# Designing an antibody Fv against the 4-fold beta flower protein

Target, the 4-fold beta flower protein from Eubacteriales: MTTYFYDQKSGNPVCYSSNAKDYYTMNGVAYAYVKNGYWYSYKDNSWIGWQKDNWLYDSNGNPLYFTEKR

Starting Fv, numbered sequentially along each chain: VH: EVQLVESGGGLVQPGGSLRLSCAASGFTISESIMHWVRQAPGKGLEWVASISPGAGYTSYADSVKGRFTISADTSKNTAYLQMNSLRAEDTAVYYCARMDMSTPGRYGDFNTMEYWGQGTLVTVSS VL: DIQMTQSPSSLSASVGDRVTITCRASQSVDIYVAWYQQKPGKAPKLLIYSASSLQSGVPSRFSGSRSGTDFTLTISSLQPEDFATYYCQQKNKYPWTFGQGTKVEIK

Here is the predicted structure of the unmutated complex.
């Protein structure tokens, strides 16, 4: 089961996961890992944002990416 | 009903410390970004600090960086502002706030879940 | 840092007047601007979020608009209860910044 997240503004796919825990860029590069709905960068372990329902919110609380409801 | 109640303000000498508390009810702070905003007497609003859910991200105004620490205790549903090395210019009413977007419909249909406490006064004076 | 330059600093108007308050961001803040009303001794009250979205429970005489980095709060027909100080705030990038405030007085 592949989950895609899309950019809020453009609607373009940004990243995907087969396990909803490890996300990869559309080029297959490790992008983010998820713990308890919190997203962290694989590059430097920095906090990217939090997921609530089908939306990822950035550090400012603004919607960043979305996924399709299942 | 959502409520935020600040406490811990008071009079303190320059160089002193205080810890402000923000007790939340009607929502779980582990699901919200919590903020502190201050207002000096007769002056405008100044953002002070923010903490993300799970304490994954914190941010501070340059004027308080290194002296103030924002934190949260999810077991008490309470956010804190530890203020060290206080200065006269830190004198203000301190507000805590929640400023999250709600779960939306698609594109541009978001609602905010924004709530403010009543504020607590911190006076730094010799 | 993103500066929010708010104008005017104060104004006086009569009940029923159309009031316009402007706020200019020093760089792009997208739509992430909020407008607040604050009465003496009270916490700020959110009026407008995301530049133009009206907060629940706020009278429809309040509206917000955006043109590039210029943001406007409009009160279409000023009421006696609208005597207050108004602030804009950008929430696009930390540090979050407020405008200097506009005090609205009723003649």
């Amino acid at each position: 089961m592949t989950t895609y997240f899309y950019d809020q503004k453009s609607g373009n796919p940004v990243c995907y996961s087969s396990n909803a825990k490890d996300y990869y860029t559309m080029n297959g590069v490790a992008y983010a890992y998820v713990k308890n709905g919190y997203w962290y960068s694989y590059k430097d372990n920095s906090w990217i944002g939090w997921q609530k329902d089908n939306w990822l919110y950035d550090s400012n609380g603004n919607p960043l990416y979305f996924t399709e409801k299942r | 009903e959502v409520q935020l109640v600040e406490s811990g303000g008071g009079l303190v000498q320059p160089g002193g410390s205080l810890r402000l508390s923000c007790a939340a009810s009607g929502f779980t702070i582990s699901e919200s970004i919590m903020h502190w905003v201050r207002q000096a007497p007769g002056k405008g609003l100044e953002w002070v600090a923010s903490i993300s859910p799970g304490a994954g991200y914190t941010s501070y105004a340059d004027s308080v960086k290194g002296r103030f620490t924002i934190s949260a205790d999810t077991s008490k549903n309470t956010a804190y502002l530890q203020m060290n090395s206080l200065r006269a210019e830190d004198t203000a009413v301190y507000y805590c706030a929640r400023m999250d977007m709600s779960t939306p419909g698609r594109y541009g249909d978001f609602n905010t879940m924004e709530y403010w406490g009543q504020g607590t006064l911190v006076t730094v004076s010799s | 840092d993103i500066q929010m330059t708010q104008s005017p600093s104060s104004l006086s108007a009569s009940v029923g007047d159309r009031v316009t308050i402007t706020c200019r961001a020093s760089q792009s803040v997208d739509i992430y601007v909020a407008w607040y009303q604050q009465k003496p001794g009270k916490a700020p009250k959110l009026l407008i979020y995301s530049a133009s979205s009206l907060q629940s429970g706020v009278p429809s005489r309040f509206s917000g608009s955006r043109s590039g980095t210029d943001f406007t709060l409009t009160i279409s027909s000023l009421q006696p209860e609208d005597f207050a100080t108004y602030y804009c705030q950008q929430k696009n990038k930390y540090p979050w910044t407020f405008g200097q405030g506009t005090k609205v007085e009723i003649k």

All structures and changes in binding here are predicted, not measured.

## Step 1: VL Y32N

Problem: Should we worry about what VL Y32N does to binding?

Solution: Yes, binding is predicted to worsen. In CDR-L1, VL Y32 rests against N62 in a target loop. With asparagine, the complex cannot be modelled confidently, so loss of the ring's broad surface is only a tentative explanation. The starting design remains the template, the best design so far.

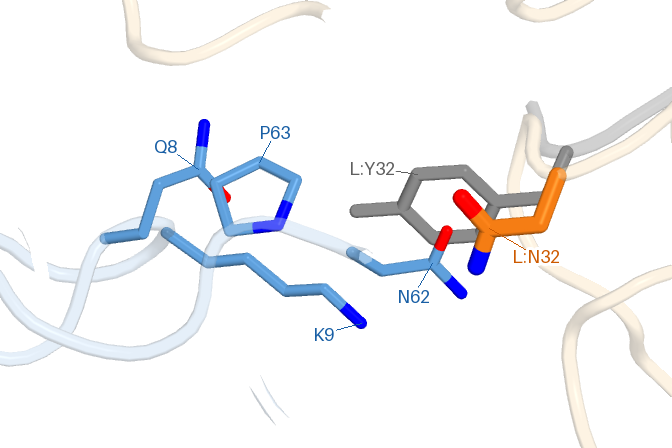
VL Y32N near target Q8, K9, N62 and P63, with the old side chain gray, the new one orange and target residues blue. Here and below, any dashes link polar atoms that lie close in one sampled model; only those that persist from model to model count as bonds in the text.

## Step 2: VH G56D

Problem: How would VH G56D change engagement with the target?

Solution: Predicted engagement stays about the same. The CDR-H2 glycine only grazes target W47, whereas aspartate lies against target W47 and Y40 and hydrogen-bonds to the latter. The cost of stripping water from a charged group may cancel that gain. The template is unchanged.

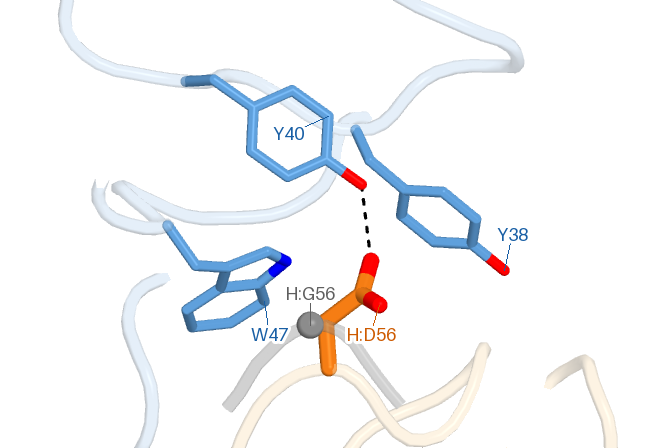
VH G56D beside target Y38, Y40 and W47.

## Step 3: VH R106N

Problem: Is binding lost with VH R106N?

Solution: Yes, predicted binding declines, and the swap is dropped. This CDR-H3 arginine has no lasting contact with the target, and the asparagine variant yields no reliable structure, so the contacts offer no explanation.

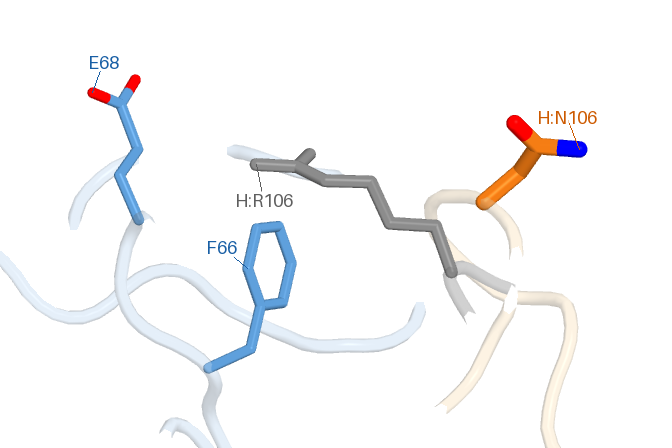
VH R106N with target F66 and E68.

## Step 4: VH Y57F

Problem: If we introduce VH Y57F, should we expect an improvement?

Solution: Yes, a large one is expected, and this becomes the template. Either ring at this CDR-H2 position sits against target W47 and S59, but phenylalanine lacks the hydroxyl. VH I33 now reaches target W47, while VH A55 meets target Y38 and forms a backbone hydrogen bond to target Y40. VH P53 leaves target W50, and VH M101 leaves target Y57. Removing a polar group plausibly lets the loop settle better against this aromatic patch.

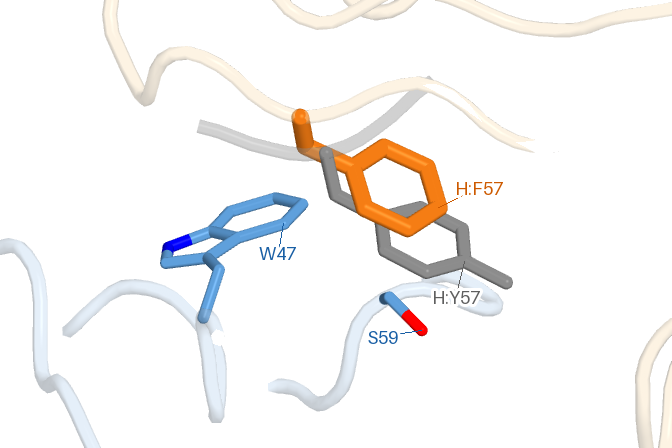
VH Y57F beside target W47 and S59.

## Step 5: VH Y107D

Problem: Does VH Y107D make this a weaker binder?

Solution: No, it is predicted to be stronger, and the swap joins the template. In CDR-H3, the tyrosine only brushes target W55, and aspartate finds no consistent partner. VL Y32 gains contact with target P63, but the contacts do not clearly account for the improvement.

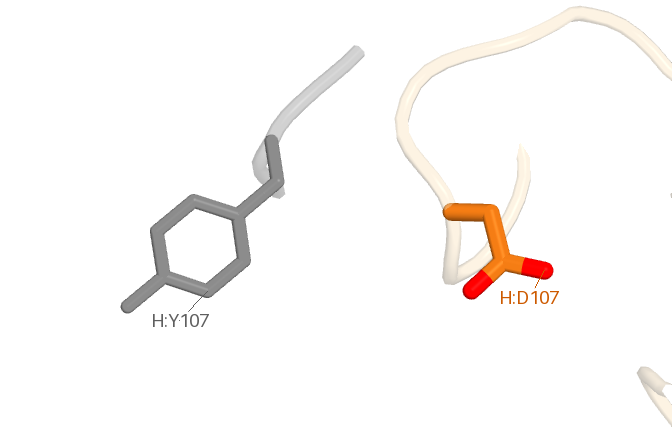
VH Y107D, with the old binder overlaid on the new pose and no target residue near enough to draw.

## Step 6: VH P104N

Problem: Is VH P104N a cause for concern?

Solution: Yes, predicted binding is far worse, so proline stays. It only skims target Y57, as asparagine does target Q8. However, the binder shifts: VH M99 loses target N60, and VH M101 loses target W47 and its backbone hydrogen bond to target W50, despite gaining target Y57. Proline's rigidity probably helps shape CDR-H3.

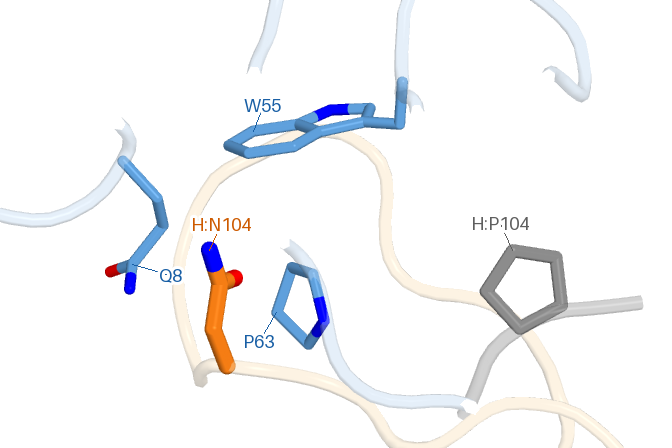
VH P104N near target Q8, W55 and P63, with the old binder overlaid on the new pose.

## Step 7: VH F57Y

Problem: What does VH F57Y do to engagement with the target?

Solution: It greatly weakens predicted engagement, so the template keeps phenylalanine. The ring still meets target W47 and S59, but the binder moves. VH I33 and VH A55 lose target W47, and the backbone hydrogen bond from VH A55 to target Y40 gives way to one from VH G54 to target Y38. This reversal of step 4 supports the inference that the hydroxyl fits poorly.

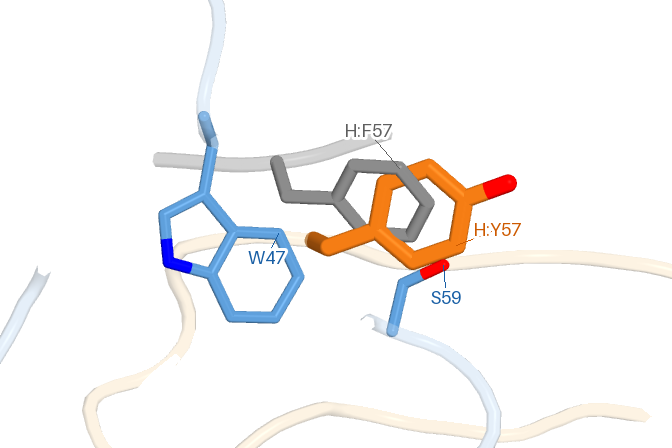
VH F57Y beside target W47 and S59.

## Step 8: VH S102R

Problem: Does VH S102R cost the design any binding?

Solution: Yes, binding is predicted to decline, and the swap is discarded. Serine and arginine at this CDR-H3 position both make only glancing contact with target K52. VH D109 loses target P63, and VH F110 loses a backbone hydrogen bond with target G61. A positive charge beside a lysine may unsettle the loop.

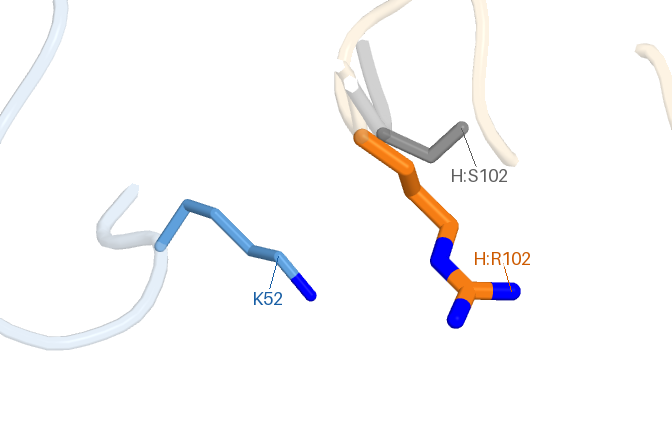
VH S102R beside target K52.

## Step 9: VH S52I

Problem: Should we expect the binder to improve with VH S52I?

Solution: No, expect a steep decline, which leaves the template as it is. Both side chains touch target W47 from CDR-H2. With isoleucine, though, VH I33 and VH M101 lose that tryptophan, the methionine meeting target Y57 and G61 instead, and VH M99 loses target N60. The larger, branched side chain probably crowds its neighbors.

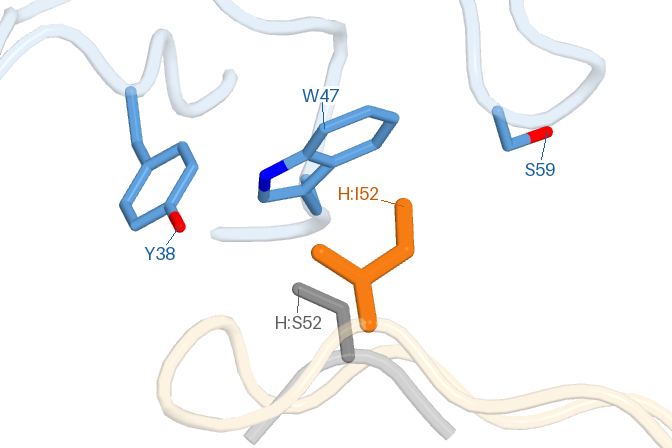
VH S52I with target Y38, W47 and S59.

## Step 10: VH S102Y

Problem: Is the Fv a weaker binder with VH S102Y?

Solution: No, the prediction is a stronger one, and it becomes the template. Where serine just grazes target K52, tyrosine lies against both target W50 and K52. An uncharged ring plausibly suits the tryptophan and the lysine's hydrocarbon stem, offering surface that serine lacks without arginine's charge.

VH R106 gains a backbone hydrogen bond to target Y57, and VH D107 forms a salt bridge with target K52, although it also approaches the like-charged target D53. These gains apparently outweigh contacts lost by VH M99, VH D109 and VH F110.

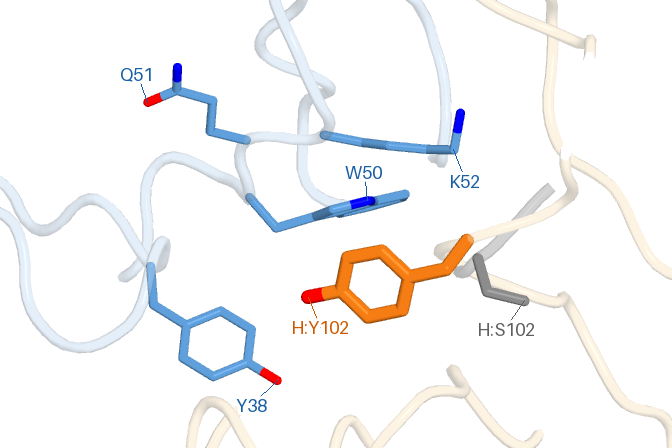
VH S102Y with target Y38, W50, Q51 and K52.

## Step 11: VH G108F

Problem: Need we worry about VH G108F?

Solution: Yes, binding is predicted to worsen sharply, so glycine is retained. Its backbone, in CDR-H3, hydrogen-bonds to target Y57, whereas phenylalanine holds no stable contact. The binder repositions and makes new hydrogen bonds, but VH I33, VH M99 and VH M101 lose target W50, G61 and Y38, respectively. The loop likely needs glycine's small size or backbone freedom.

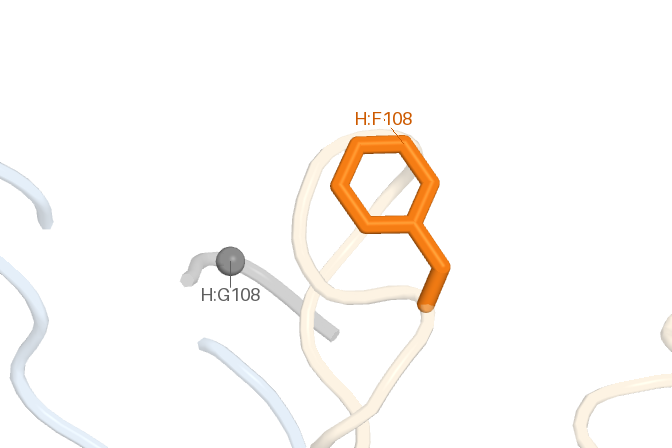
VH G108F, with the old binder overlaid on the new pose and no target residue within drawing range.

## Step 12: VL N92S

Problem: How would VL N92S affect engagement?

Solution: It leaves predicted engagement essentially unchanged, and the template stands. This CDR-L3 residue hydrogen-bonds to target N60 through its backbone, which serine does too. That probably explains the tolerance.

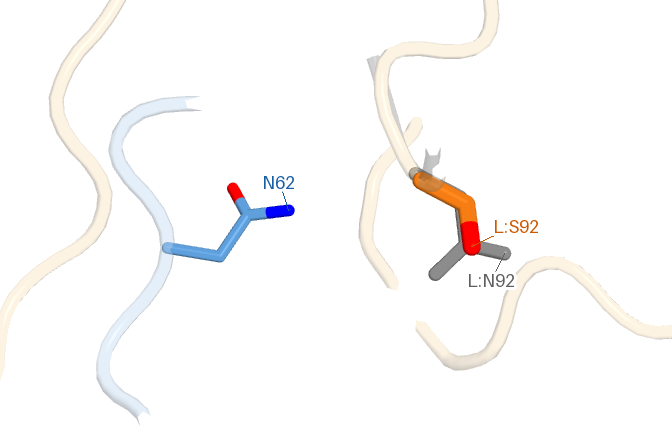
VL N92S near target N62.

## Step 13: VH A55Y

Problem: Is binding lost with VH A55Y?

Solution: Yes, predicted binding falls greatly, and the swap is set aside. In CDR-H2, alanine nestles against target Y38 and W47 while its backbone hydrogen-bonds to target Y40. Tyrosine keeps none of these contacts. The binder shifts, also separating VH I33 from target W47 and VH M101 from target Y38. There seems to be too little room for a ring.

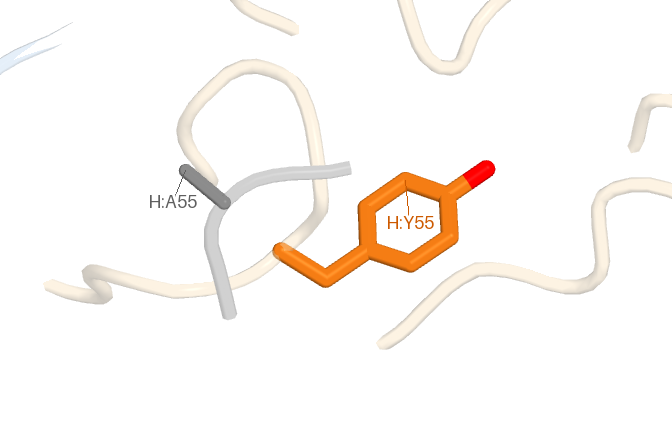
VH A55Y, with the old binder overlaid on the new pose and no target residue close enough to show.

## Step 14: VH D107W

Problem: If we introduce VH D107W, should the binder improve?

Solution: No, a decline is expected, so aspartate stays. Tryptophan trades the salt bridge to target K52, and the proximity to target D53, for contact with target F66 and E68. The binder moves, and VH M101 leaves target Y38 and W47 for target G61 and P63. Aspartate outperforms tyrosine in step 5 even without the salt bridge, so a bulky ring may itself be unhelpful here.

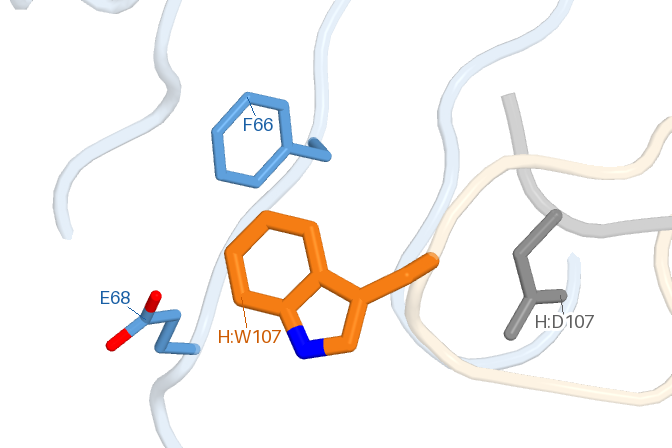
VH D107W near target F66 and E68, with the old binder overlaid on the new pose.

## Step 15: VH F110L

Problem: Does VH F110L make this a weaker binder?

Solution: Yes, it is predicted to be much weaker, and the template is kept. This CDR-H3 phenylalanine only lightly touches target G61, N62 and P63, and leucine has no persistent contact. The binder shifts, pulling VH M101 from target Y38, W47 and W50 toward target Y57. The ring may mainly brace the loop.

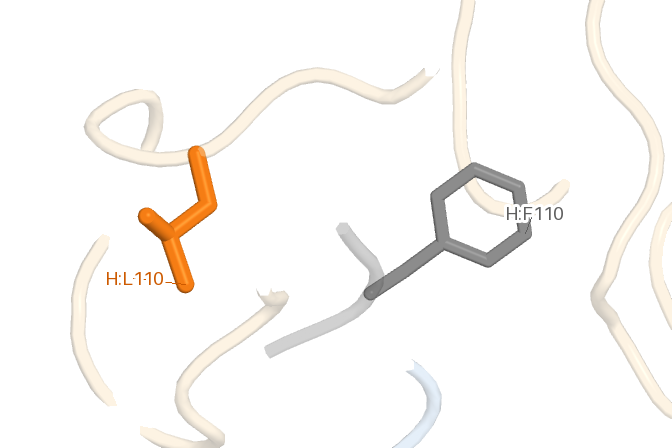
VH F110L, with the old binder overlaid on the new pose and no target residue near enough to draw.

## Step 16: VL Y32L

Problem: Should VL Y32L worry us?

Solution: Yes, binding is predicted to be far worse, and the swap is not adopted. Tyrosine covers target N62 and P63, while leucine reaches only N62. Since polar asparagine and nonpolar leucine both fall short, the ring's size and flat shape probably matter.

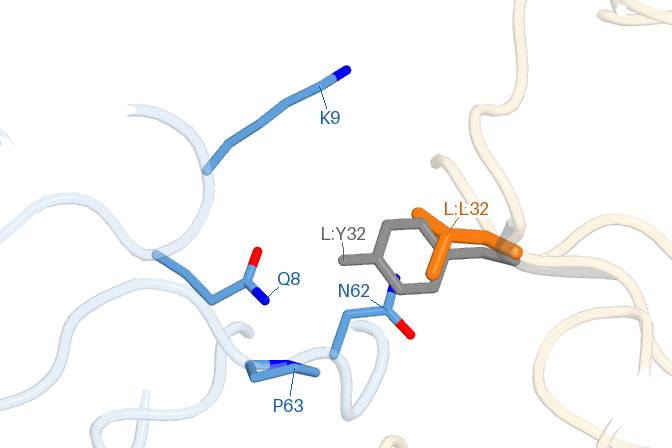
VL Y32L with target Q8, K9, N62 and P63.

## The resulting design

The best design is the template from step 10, carrying VH Y57F, VH Y107D and VH S102Y. Its interface is modelled confidently, and it is predicted to bind far better than the start.

Final sequence: VH: EVQLVESGGGLVQPGGSLRLSCAASGFTISESIMHWVRQAPGKGLEWVASISPGAGFTSYADSVKGRFTISADTSKNTAYLQMNSLRAEDTAVYYCARMDMYTPGRDGDFNTMEYWGQGTLVTVSS VL: DIQMTQSPSSLSASVGDRVTITCRASQSVDIYVAWYQQKPGKAPKLLIYSASSLQSGVPSRFSGSRSGTDFTLTISSLQPEDFATYYCQQKNKYPWTFGQGTKVEIK

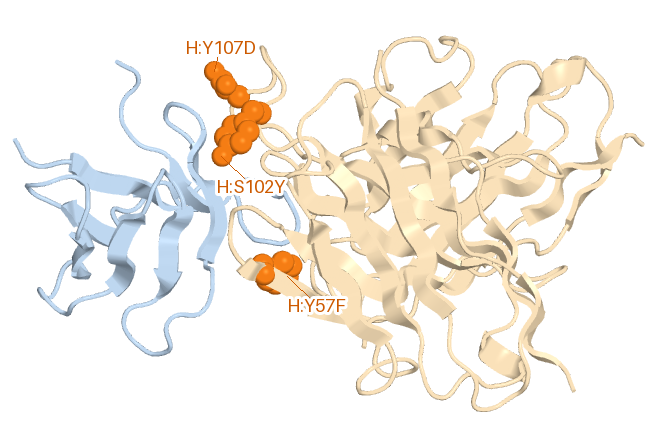
The whole final complex, with the target pale blue, the binder pale orange and side chains that differ from the start as orange spheres.

## What this target wants

The predictions favor a close fit against the target's aromatic patch of Y38, Y40, W47 and W50. Nonpolar VH I33, VH F57 and VH M101 cover much of it, with small residues at VH 52 and VH 55. An uncharged aromatic at VH 102 extends the contact to target K52, which also pairs with aspartate at VH 107. Proline at VH 104, glycine at VH 108 and phenylalanine at VH 110 appear to preserve the shape of CDR-H3.

Along the target's S59 to P63 loop, the models favor tyrosine at VL 32 and show hydrogen bonds from VL K91, VL N92, VL Y94, VL W96 and VH N111. Nearby, VL D30 pairs with target K9. Of these binder positions, only VL 32 and VL 92 are tested.

The predictions argue against a hydroxyl on the VH 57 ring, added bulk at VH 52, VH 55 or VH 108, arginine at VH 102, large rings at VH 107 and, less clearly, asparagine at VH 106. VH G56D and VL N92S are tolerated without predicted benefit.